# A minibinder against a DUF6950 protein from Zavarzinia

The surface this binder covers is a patch of strands and neighboring loops on a DUF6950 domain-containing protein from Zavarzinia. Prolines, a leucine, a methionine and a phenylalanine give it a nonpolar character, while arginines add positive charge. The binder, 93 residues long, meets it with side chains from its fourth, fifth and sixth strands. All structures and outcomes here are computed, and none comes from an experiment.

Target sequence: MMLRDYLESCCRRRWEWGSHDCTLFAADWVLAVTGTDPAAGWRGRYGSADECRARLLNAGGLEAVVARAMTAARFSETDAPVTGDVGLVRAPTALDGMGVVSAIRQGDLWVVRGIRRLLAAPFPTARAWRVAA

Starting binder sequence: GLKVKAKGTFADVDVDFDLEMGEDDDDVYGQISNDKIWVQAYLTREGDDNVLEIYAIDSDKNAEKYEFDFTADPDEDVEVEVEWSPDKQTITQ

Modelled complex:
């Protein structure tokens, strides 16, 4: 699946906790291109912002959750992300302000899933993993 | 149609958008960027409900979102003025 086609399909979806949200947006891309679901333990396991926050807090925070999931799925970290890679970035689409959210790399920009739309901007990179072939 | 004049300041840079939606438009977008800022504005309409979203990033990696929800009769010509900055967020019809 090409990233452009995936992103276009996401533009037509609505935000839905536990199905299509800021975290599962990037995990669904990884699943679509690799066949490996780094969010298998999270998909369908929460249905609200409060449930998501509580589950993340109990698991050590989003960065720890994503890092463990990507390591378990054998994805390598990179400091030079390219189109199709995934990462954690600082963006104003986090639940409570300027937190870290998951993202997909497109060229020199990061794409994140906001409540109403996808956003593509040079959000600051915290961490990134090689997913692109 | 709907006209939105959004005047703001971010990271000491004045950033002003003039966004217009005609009768057949539901969604318009603007972007202003330079070596200090990257700012995007999105105006969307569904019926008489309108949302202006402004996403701003500066060169020090500070990022903010400003959101303005308002109603406007889609069958009338409406002009809205918005001020957005860290210290002031106002909307006037």
């Amino acid at each position: 699946m090409m990233l452009r086609d995936y992103l276009e399909s996401c533009c037509r979806r609505r935000w839905e906790w536990g199905s299509h949200d800021c975290t599962l947006f990037a995990a669904d891309w990884v699943l679509a291109v690799t066949g490996t679901d780094p969010a298998a333990g999270w998909r369908g396991r929460y249905g609200s912002a409060d449930e998501c926050r509580a589950r993340l807090l109990n698991a050590g925070g989003l960065e720890a959750v994503v890092a463990r999931a990507m390591t378990a799925a054998r994805f390598s970290e990179t400091d030079a992300p390219v189109t199709g890679d995934v990462g954690l970035v600082r963006a104003p689409t986090a639940l409570d302000g300027m937190g870290v959210v998951s993202a997909i790399r497109q060229g020199d920009l990061w794409v994140v899933r906001g409540i109403r739309r996808l956003l593509a901007a040079p959000f600051p990179t915290a961490r990134a993993w090689r997913v692109a072939a | 149609g709907l006209k939105v004049k959004a005047k703001g300041t971010f990271a000491d840079v004045d950033v002003d958008f003039d966004l217009e939606m005609g009768e057949d438009d539901d969604d318009v977008y603007g972007q202003i960027s330079n070596d200090k800022i990257w700012v995007q504005a999105y105006l969307t309409r569904e019926g008489d409900d309108n949302v202006l979203e402004i996403y701003a990033i500066d060169s020090d990696k500070n990022a903010e979102k400003y959101e303005f929800d308002f109603t406007a009769d889609p069958d009338e010509d409406v002009e809205v003025e918005v001020e957005w900055s860290p210290d002031k967020q106002t909307i006037t019809q």

Each variant carries one substitution and is compared with the parent, meaning the best design up to that point.

## The arginine loop and the adjoining strand

With E67S in place, predicted binding falls. In the parent, the binder's E67, on strand 6, forms a salt bridge with the target's R116. Serine is too short and lacks the charge to replace it, and the variant cannot be placed reliably on the target. The loss of the ion pair is the likely cause.

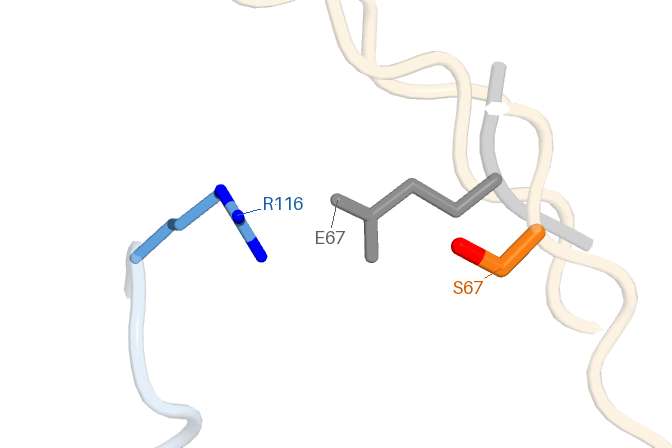
The binder's E67S substitution near the target's R116, with the old side chain in gray, the new one in orange and the target in blue. These views use one predicted model apiece and draw its polar contacts as dashes; the text follows the consensus of the predictions, so the two can differ.

Under Q40Y, computed affinity for the target goes down. The binder's Q40, on strand 4, hydrogen-bonds to the backbone of the target's A120. A rigid tyrosine ring may be unable to reproduce the geometry of that flexible amide, although no dependable pose emerges to show this.

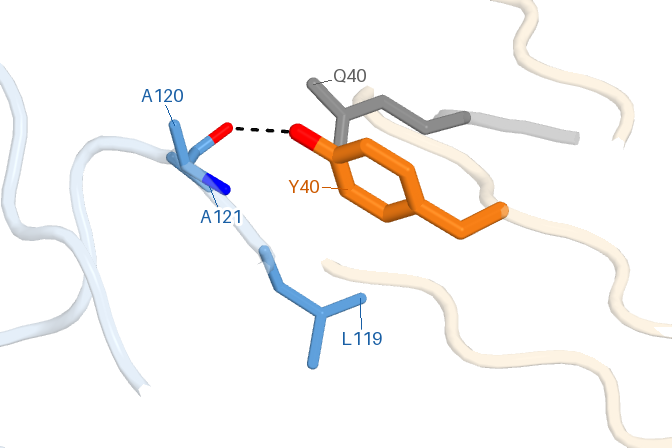
Q40Y beside the target's L119, A120 and A121.

## Strand 6 and the surface around P92

With K65M in place, predicted binding is much stronger than for the parent. The binder's K65 rests against the target's P92, but it also brings a positive charge close to R116. Methionine keeps the proline contact and reaches the target's G97 and M98 as well. It offers a similarly long, flexible chain without the charge, so the gain probably combines relief of repulsion with better nonpolar packing. This variant becomes the parent.

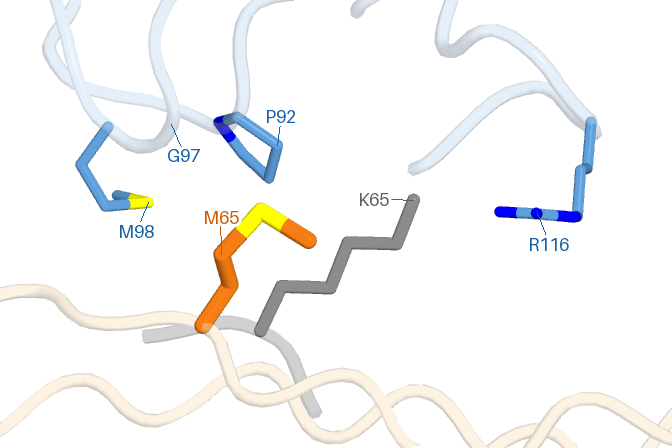
K65M among the target's P92, G97, M98 and R116.

With E64M in place, modelled binding falls sharply. The binder's E64 only grazes the target's R90 and M98. Methionine retains just the faint M98 contact, and the neighboring M65 loses touch with G97. These are small changes for such a penalty, but the glutamate's charge may matter near R90 even without close contact.

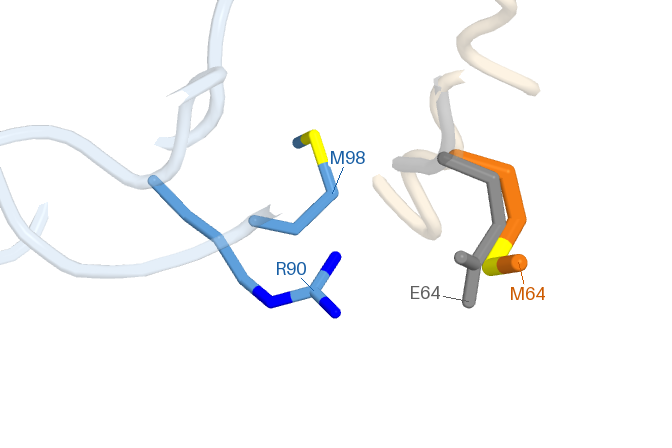
E64M with the target's R90 and M98.

Under A63E, predicted affinity goes down steeply. In the parent, the binder's A63 makes a backbone hydrogen bond to the target's R90 and sits against P124. The variant has no trustworthy pose. A nearby arginine might seem to invite a glutamate, but a backbone bond implies a close approach, which probably leaves little room for a larger, charged side chain.

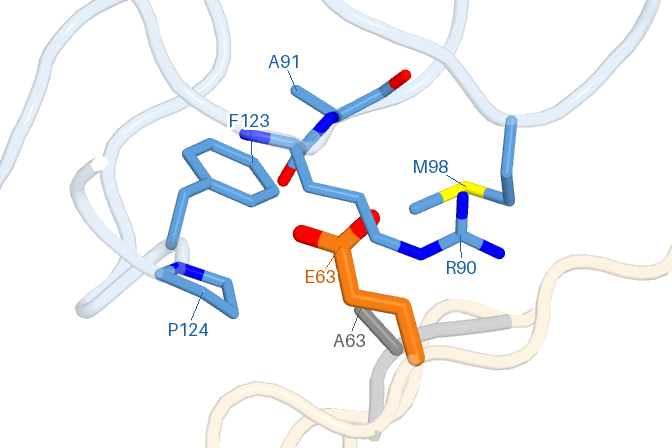
A63E laid onto the parent's pose, with the target's R90, A91, M98, F123 and P124.

## Strands 4 and 5 along the R116–A120 stretch

With Q40V in place, binding is predicted to be much weaker than for the parent. Valine cannot make the side-chain hydrogen bond to the target's A120 and finds no stable contact of its own. Elsewhere, the binder's W38, E53 and M65 lose their packing against L109, R116 and G97, respectively, and a new salt bridge from its D27 to R117 does not compensate. Taken with the tyrosine result, this suggests that glutamine's reach and polar tip suit this position.

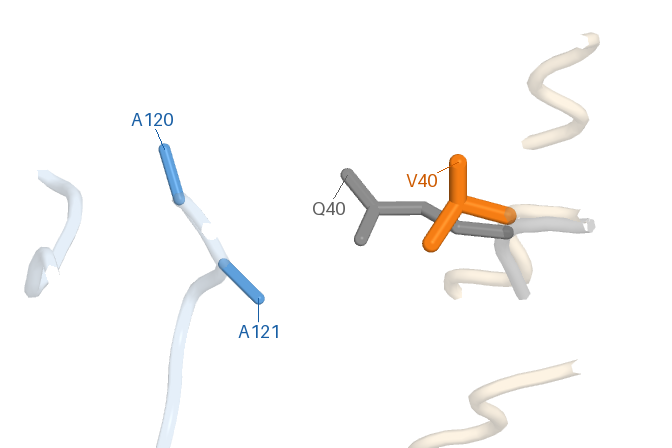
Q40V next to the target's A120 and A121.

With E53L in place, computed binding drops a long way. The binder's E53, on strand 5, lies against the target's R116 and forms salt bridges with both R116 and R117. Leucine gives these up for a contact with L119, and the pose shifts. The binder's T44 and Y55 pick up new contacts, but Y55 leaves L119, I57 leaves F123 and K61 leaves P124. The glutamate appears to hold the whole binder in register.

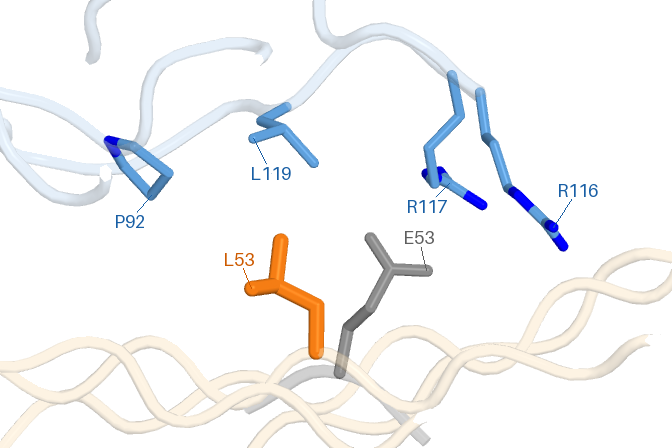
E53L with the target's P92, R116, R117 and L119.

## The R90 and P124 side

Under E64Q, predicted affinity goes down. Glutamine has nearly the shape of glutamate but no charge, and it keeps the slight contact with the target's M98 while losing that with R90. Such a conservative substitution points to the charge itself as useful. The parent is still the K65M design.

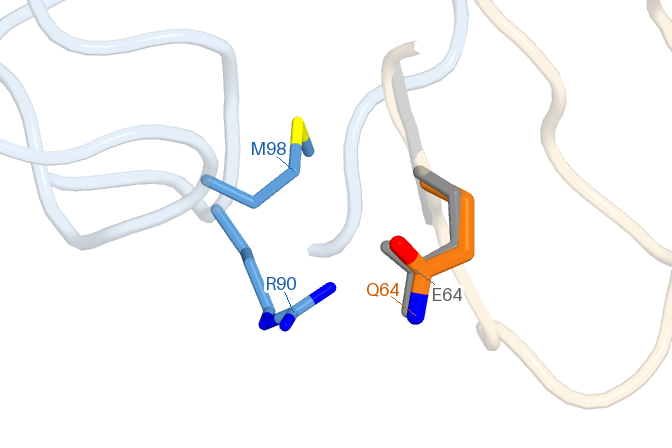
E64Q near the target's R90 and M98.

With K61E in place, modelled binding is far weaker than for the parent. The binder's K61, on strand 6, leans on the target's P124, and glutamate does too. The only contact lost is between the binder's M65 and G97, so the contacts do not explain the size of the drop.

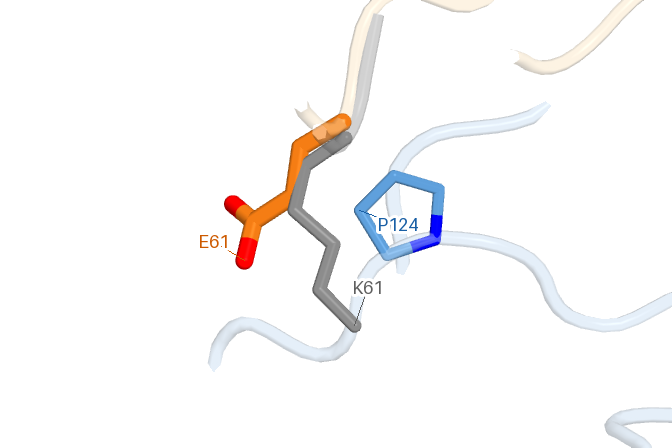
K61E against the target's P124.

With E64L in place, predicted binding falls heavily. As with methionine, the light touch on the target's R90 disappears, that on M98 remains, and the binder's M65 comes away from G97. Both nonpolar replacements fare worse than glutamine, plausibly because they lose the charge and also put a greasy group where it finds little to cover.

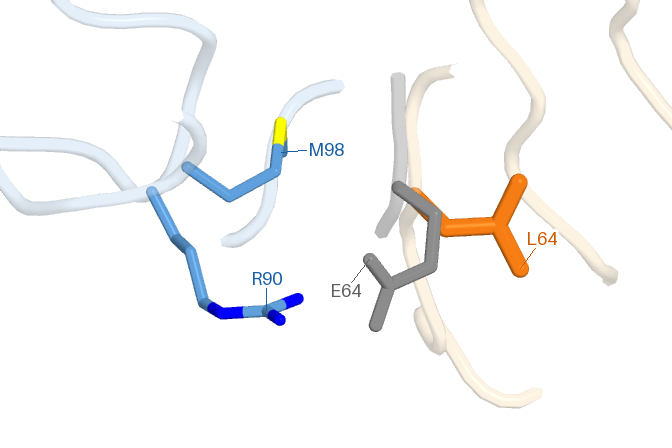
E64L alongside the target's R90 and M98.

## Contacts at R117 and P124

Under T44Q, computed affinity goes down markedly. The binder's T44, on strand 4, hydrogen-bonds to the target's R117 in the parent, and glutamine keeps a bond to the same residue. However, the binder's E53 no longer packs against R116, and M65 loses G97. Fitting in the longer side chain may disturb its neighbors, and threonine's branched shape also generally suits a strand.

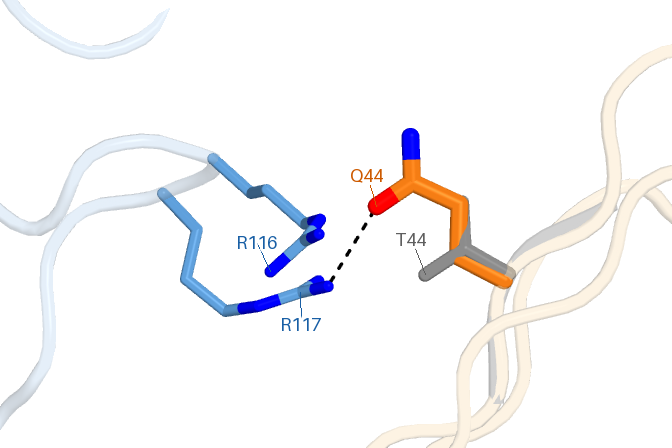
T44Q by the target's R116 and R117.

With K61G in place, predicted binding is much weaker than for the parent. Without a side chain, the binder's residue 61 merely brushes the target's R90 and P124, and M65 loses both G97 and M98. Glycine removes packing and may loosen the strand. Since glutamate keeps the P124 contact and also fares badly, lysine seems to supply something beyond that contact, perhaps through its length or charge.

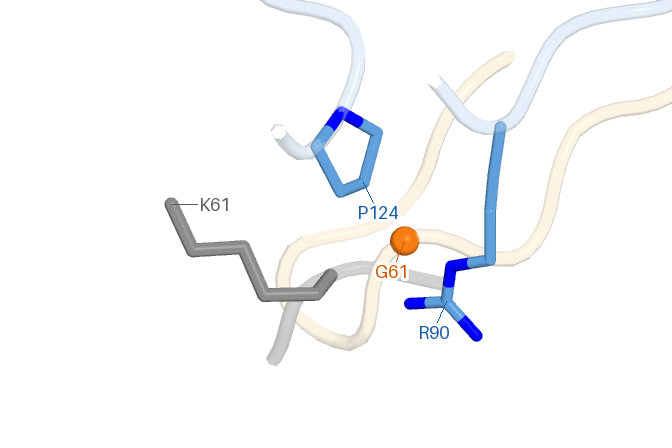
K61G with the target's R90 and P124.

## The middle of the binder's sheet

With Y55L in place, predicted binding rises. The binder's Y55, on strand 5, lies against the target's P92 and L119. Leucine keeps P92 and touches F123 instead, while the binder's M65 takes over L119. There are losses too: the binder's W38 leaves L109, Y42 leaves L119, and Q40 no longer bonds to A120. The smaller, wholly nonpolar side chain probably lets the center of the interface fit together better, enough to outweigh them. The design with K65M and Y55L is now the parent.

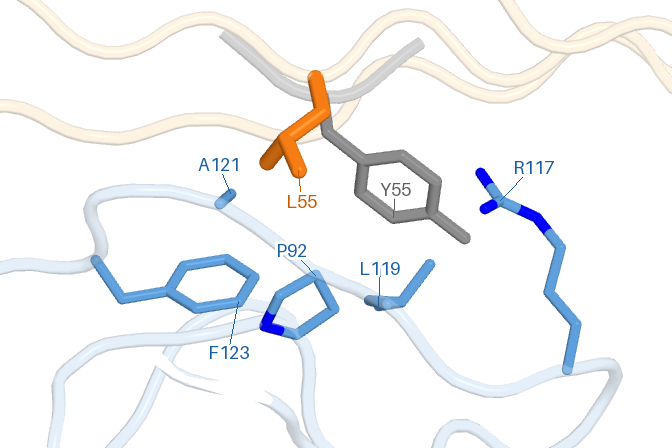
Y55L among the target's P92, R117, L119, A121 and F123.

Under E53K, modelled affinity goes down sharply. The salt bridges to the target's R116 and R117 vanish, and lysine makes no lasting contact. The pose shifts, separating the binder's V51 and E67 from R116 and M65 from L119, while Y29 meets R117 and W38 regains L109. Repulsion between the lysine and the arginines is a reasonable explanation, though leucine has already shown that removing the acid is costly in the model.

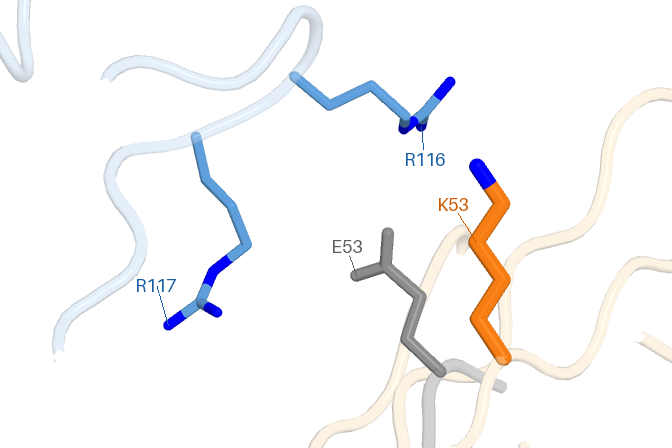
E53K facing the target's R116 and R117.

## The acidic positions opposite R90, R116 and R117

With E64G in place, predicted binding is weaker than for the parent. In this parent, the binder's E64 forms a true salt bridge with the target's R90. Glycine loses it and only skims M98. Every replacement tried here removes the negative charge and is disfavored, which supports a role for the attraction to R90.

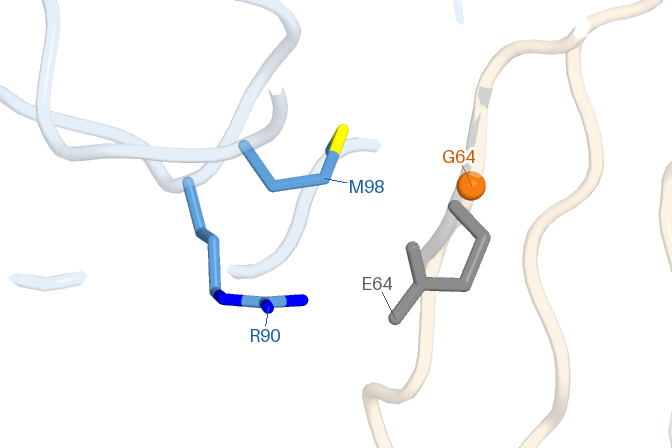
E64G close to the target's R90 and M98.

With E53D in place, computed binding falls. Aspartate preserves the salt bridges to the target's R116 and R117, which may be why it costs less than leucine or lysine. But the binder's V51 loses R116 and M65 loses L119, while the contacts of W38, Q40 and Y42 given up with Y55L return. The shorter acid seems to pull the interface partway back to its earlier arrangement, so reach appears to matter along with charge.

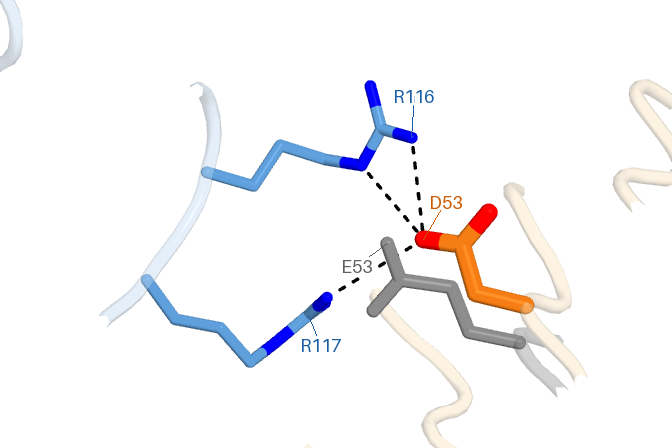
E53D with the target's R116 and R117.

## The P122–F123 loop

Under I57M, predicted affinity goes down. The binder's I57, on strand 5, nestles against the target's P122 and F123. Methionine keeps these and adds A121, so the contacts alone do not account for the decline. Isoleucine's compact, branched shape may hold the strand and fill this spot better than a flexible chain does.

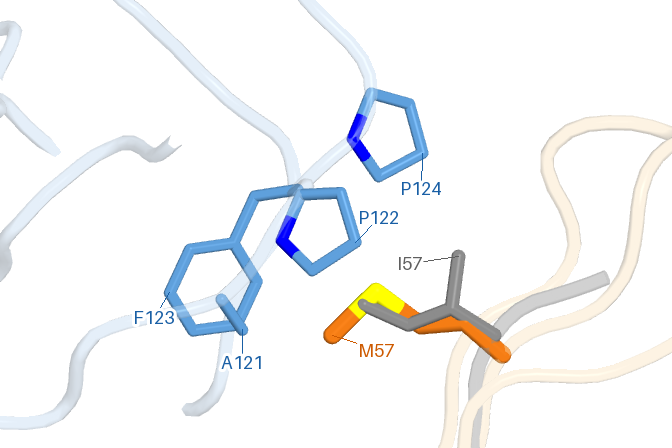
I57M against the target's A121, P122, F123 and P124.

With I57W in place, modelled binding is far weaker than for the parent. Tryptophan spreads over the target's P92, A121, F123 and P124 but loses P122, and the pose shifts. The binder's Q40 regains A120, Y42 regains L119 and A63 meets P92, while M65 loses L119. The ring is probably too large for the parent's arrangement. As with methionine, touching more of the target does not mean a better fit.

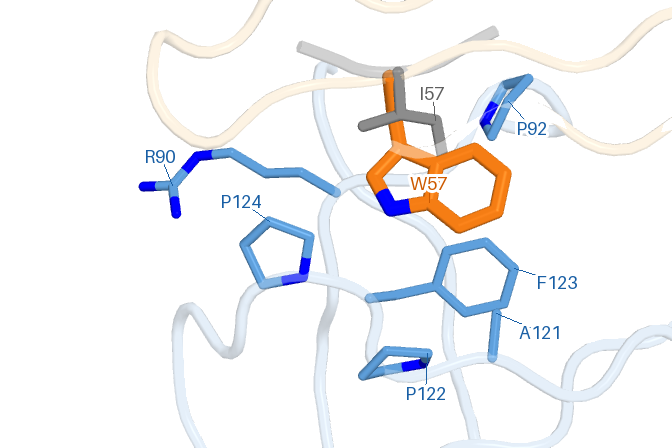
I57W with the parent laid onto the new pose, showing the target's R90, P92, A121, P122, F123 and P124.

## What the target asks of a binder

The best design carries K65M and Y55L. It is predicted to bind far better than the starting design, and its interface is modelled with confidence.

Final binder sequence: GLKVKAKGTFADVDVDFDLEMGEDDDDVYGQISNDKIWVQAYLTREGDDNVLEILAIDSDKNAEMYEFDFTADPDEDVEVEVEWSPDKQTITQ

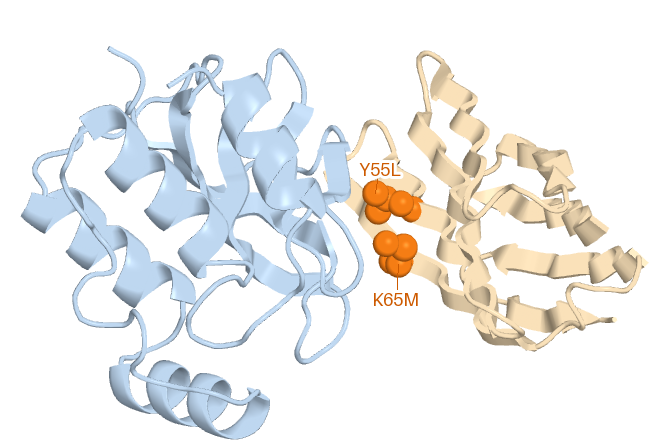
The whole final complex, with the target in pale blue, the binder in pale orange and the side chains changed by K65M and Y55L as orange spheres.

The predictions favor a nonpolar center of moderately sized side chains. The binder's L55 covers the target's P92 and F123, M65 covers P92 and L119, and I57 fits against P122 and F123. Around them, W38 rests on A121 and P122, Y42 on R117 and V51 on R116, although these positions were never varied.

They also favor glutamates opposite the target's arginines: the binder's E53 for R116 and R117, E67 for R116, and E64 for R90. Beside the target's P124, a small residue is preferred at binder position 63 and lysine at 61. Q40 and T44 do better than the replacements tried, though neither is a main contact in the final model.

The things to avoid, by these predictions, are positive charge near R116 and R117, neutralizing the interface glutamates or shortening E53, and extra bulk at binder positions 57 and 63.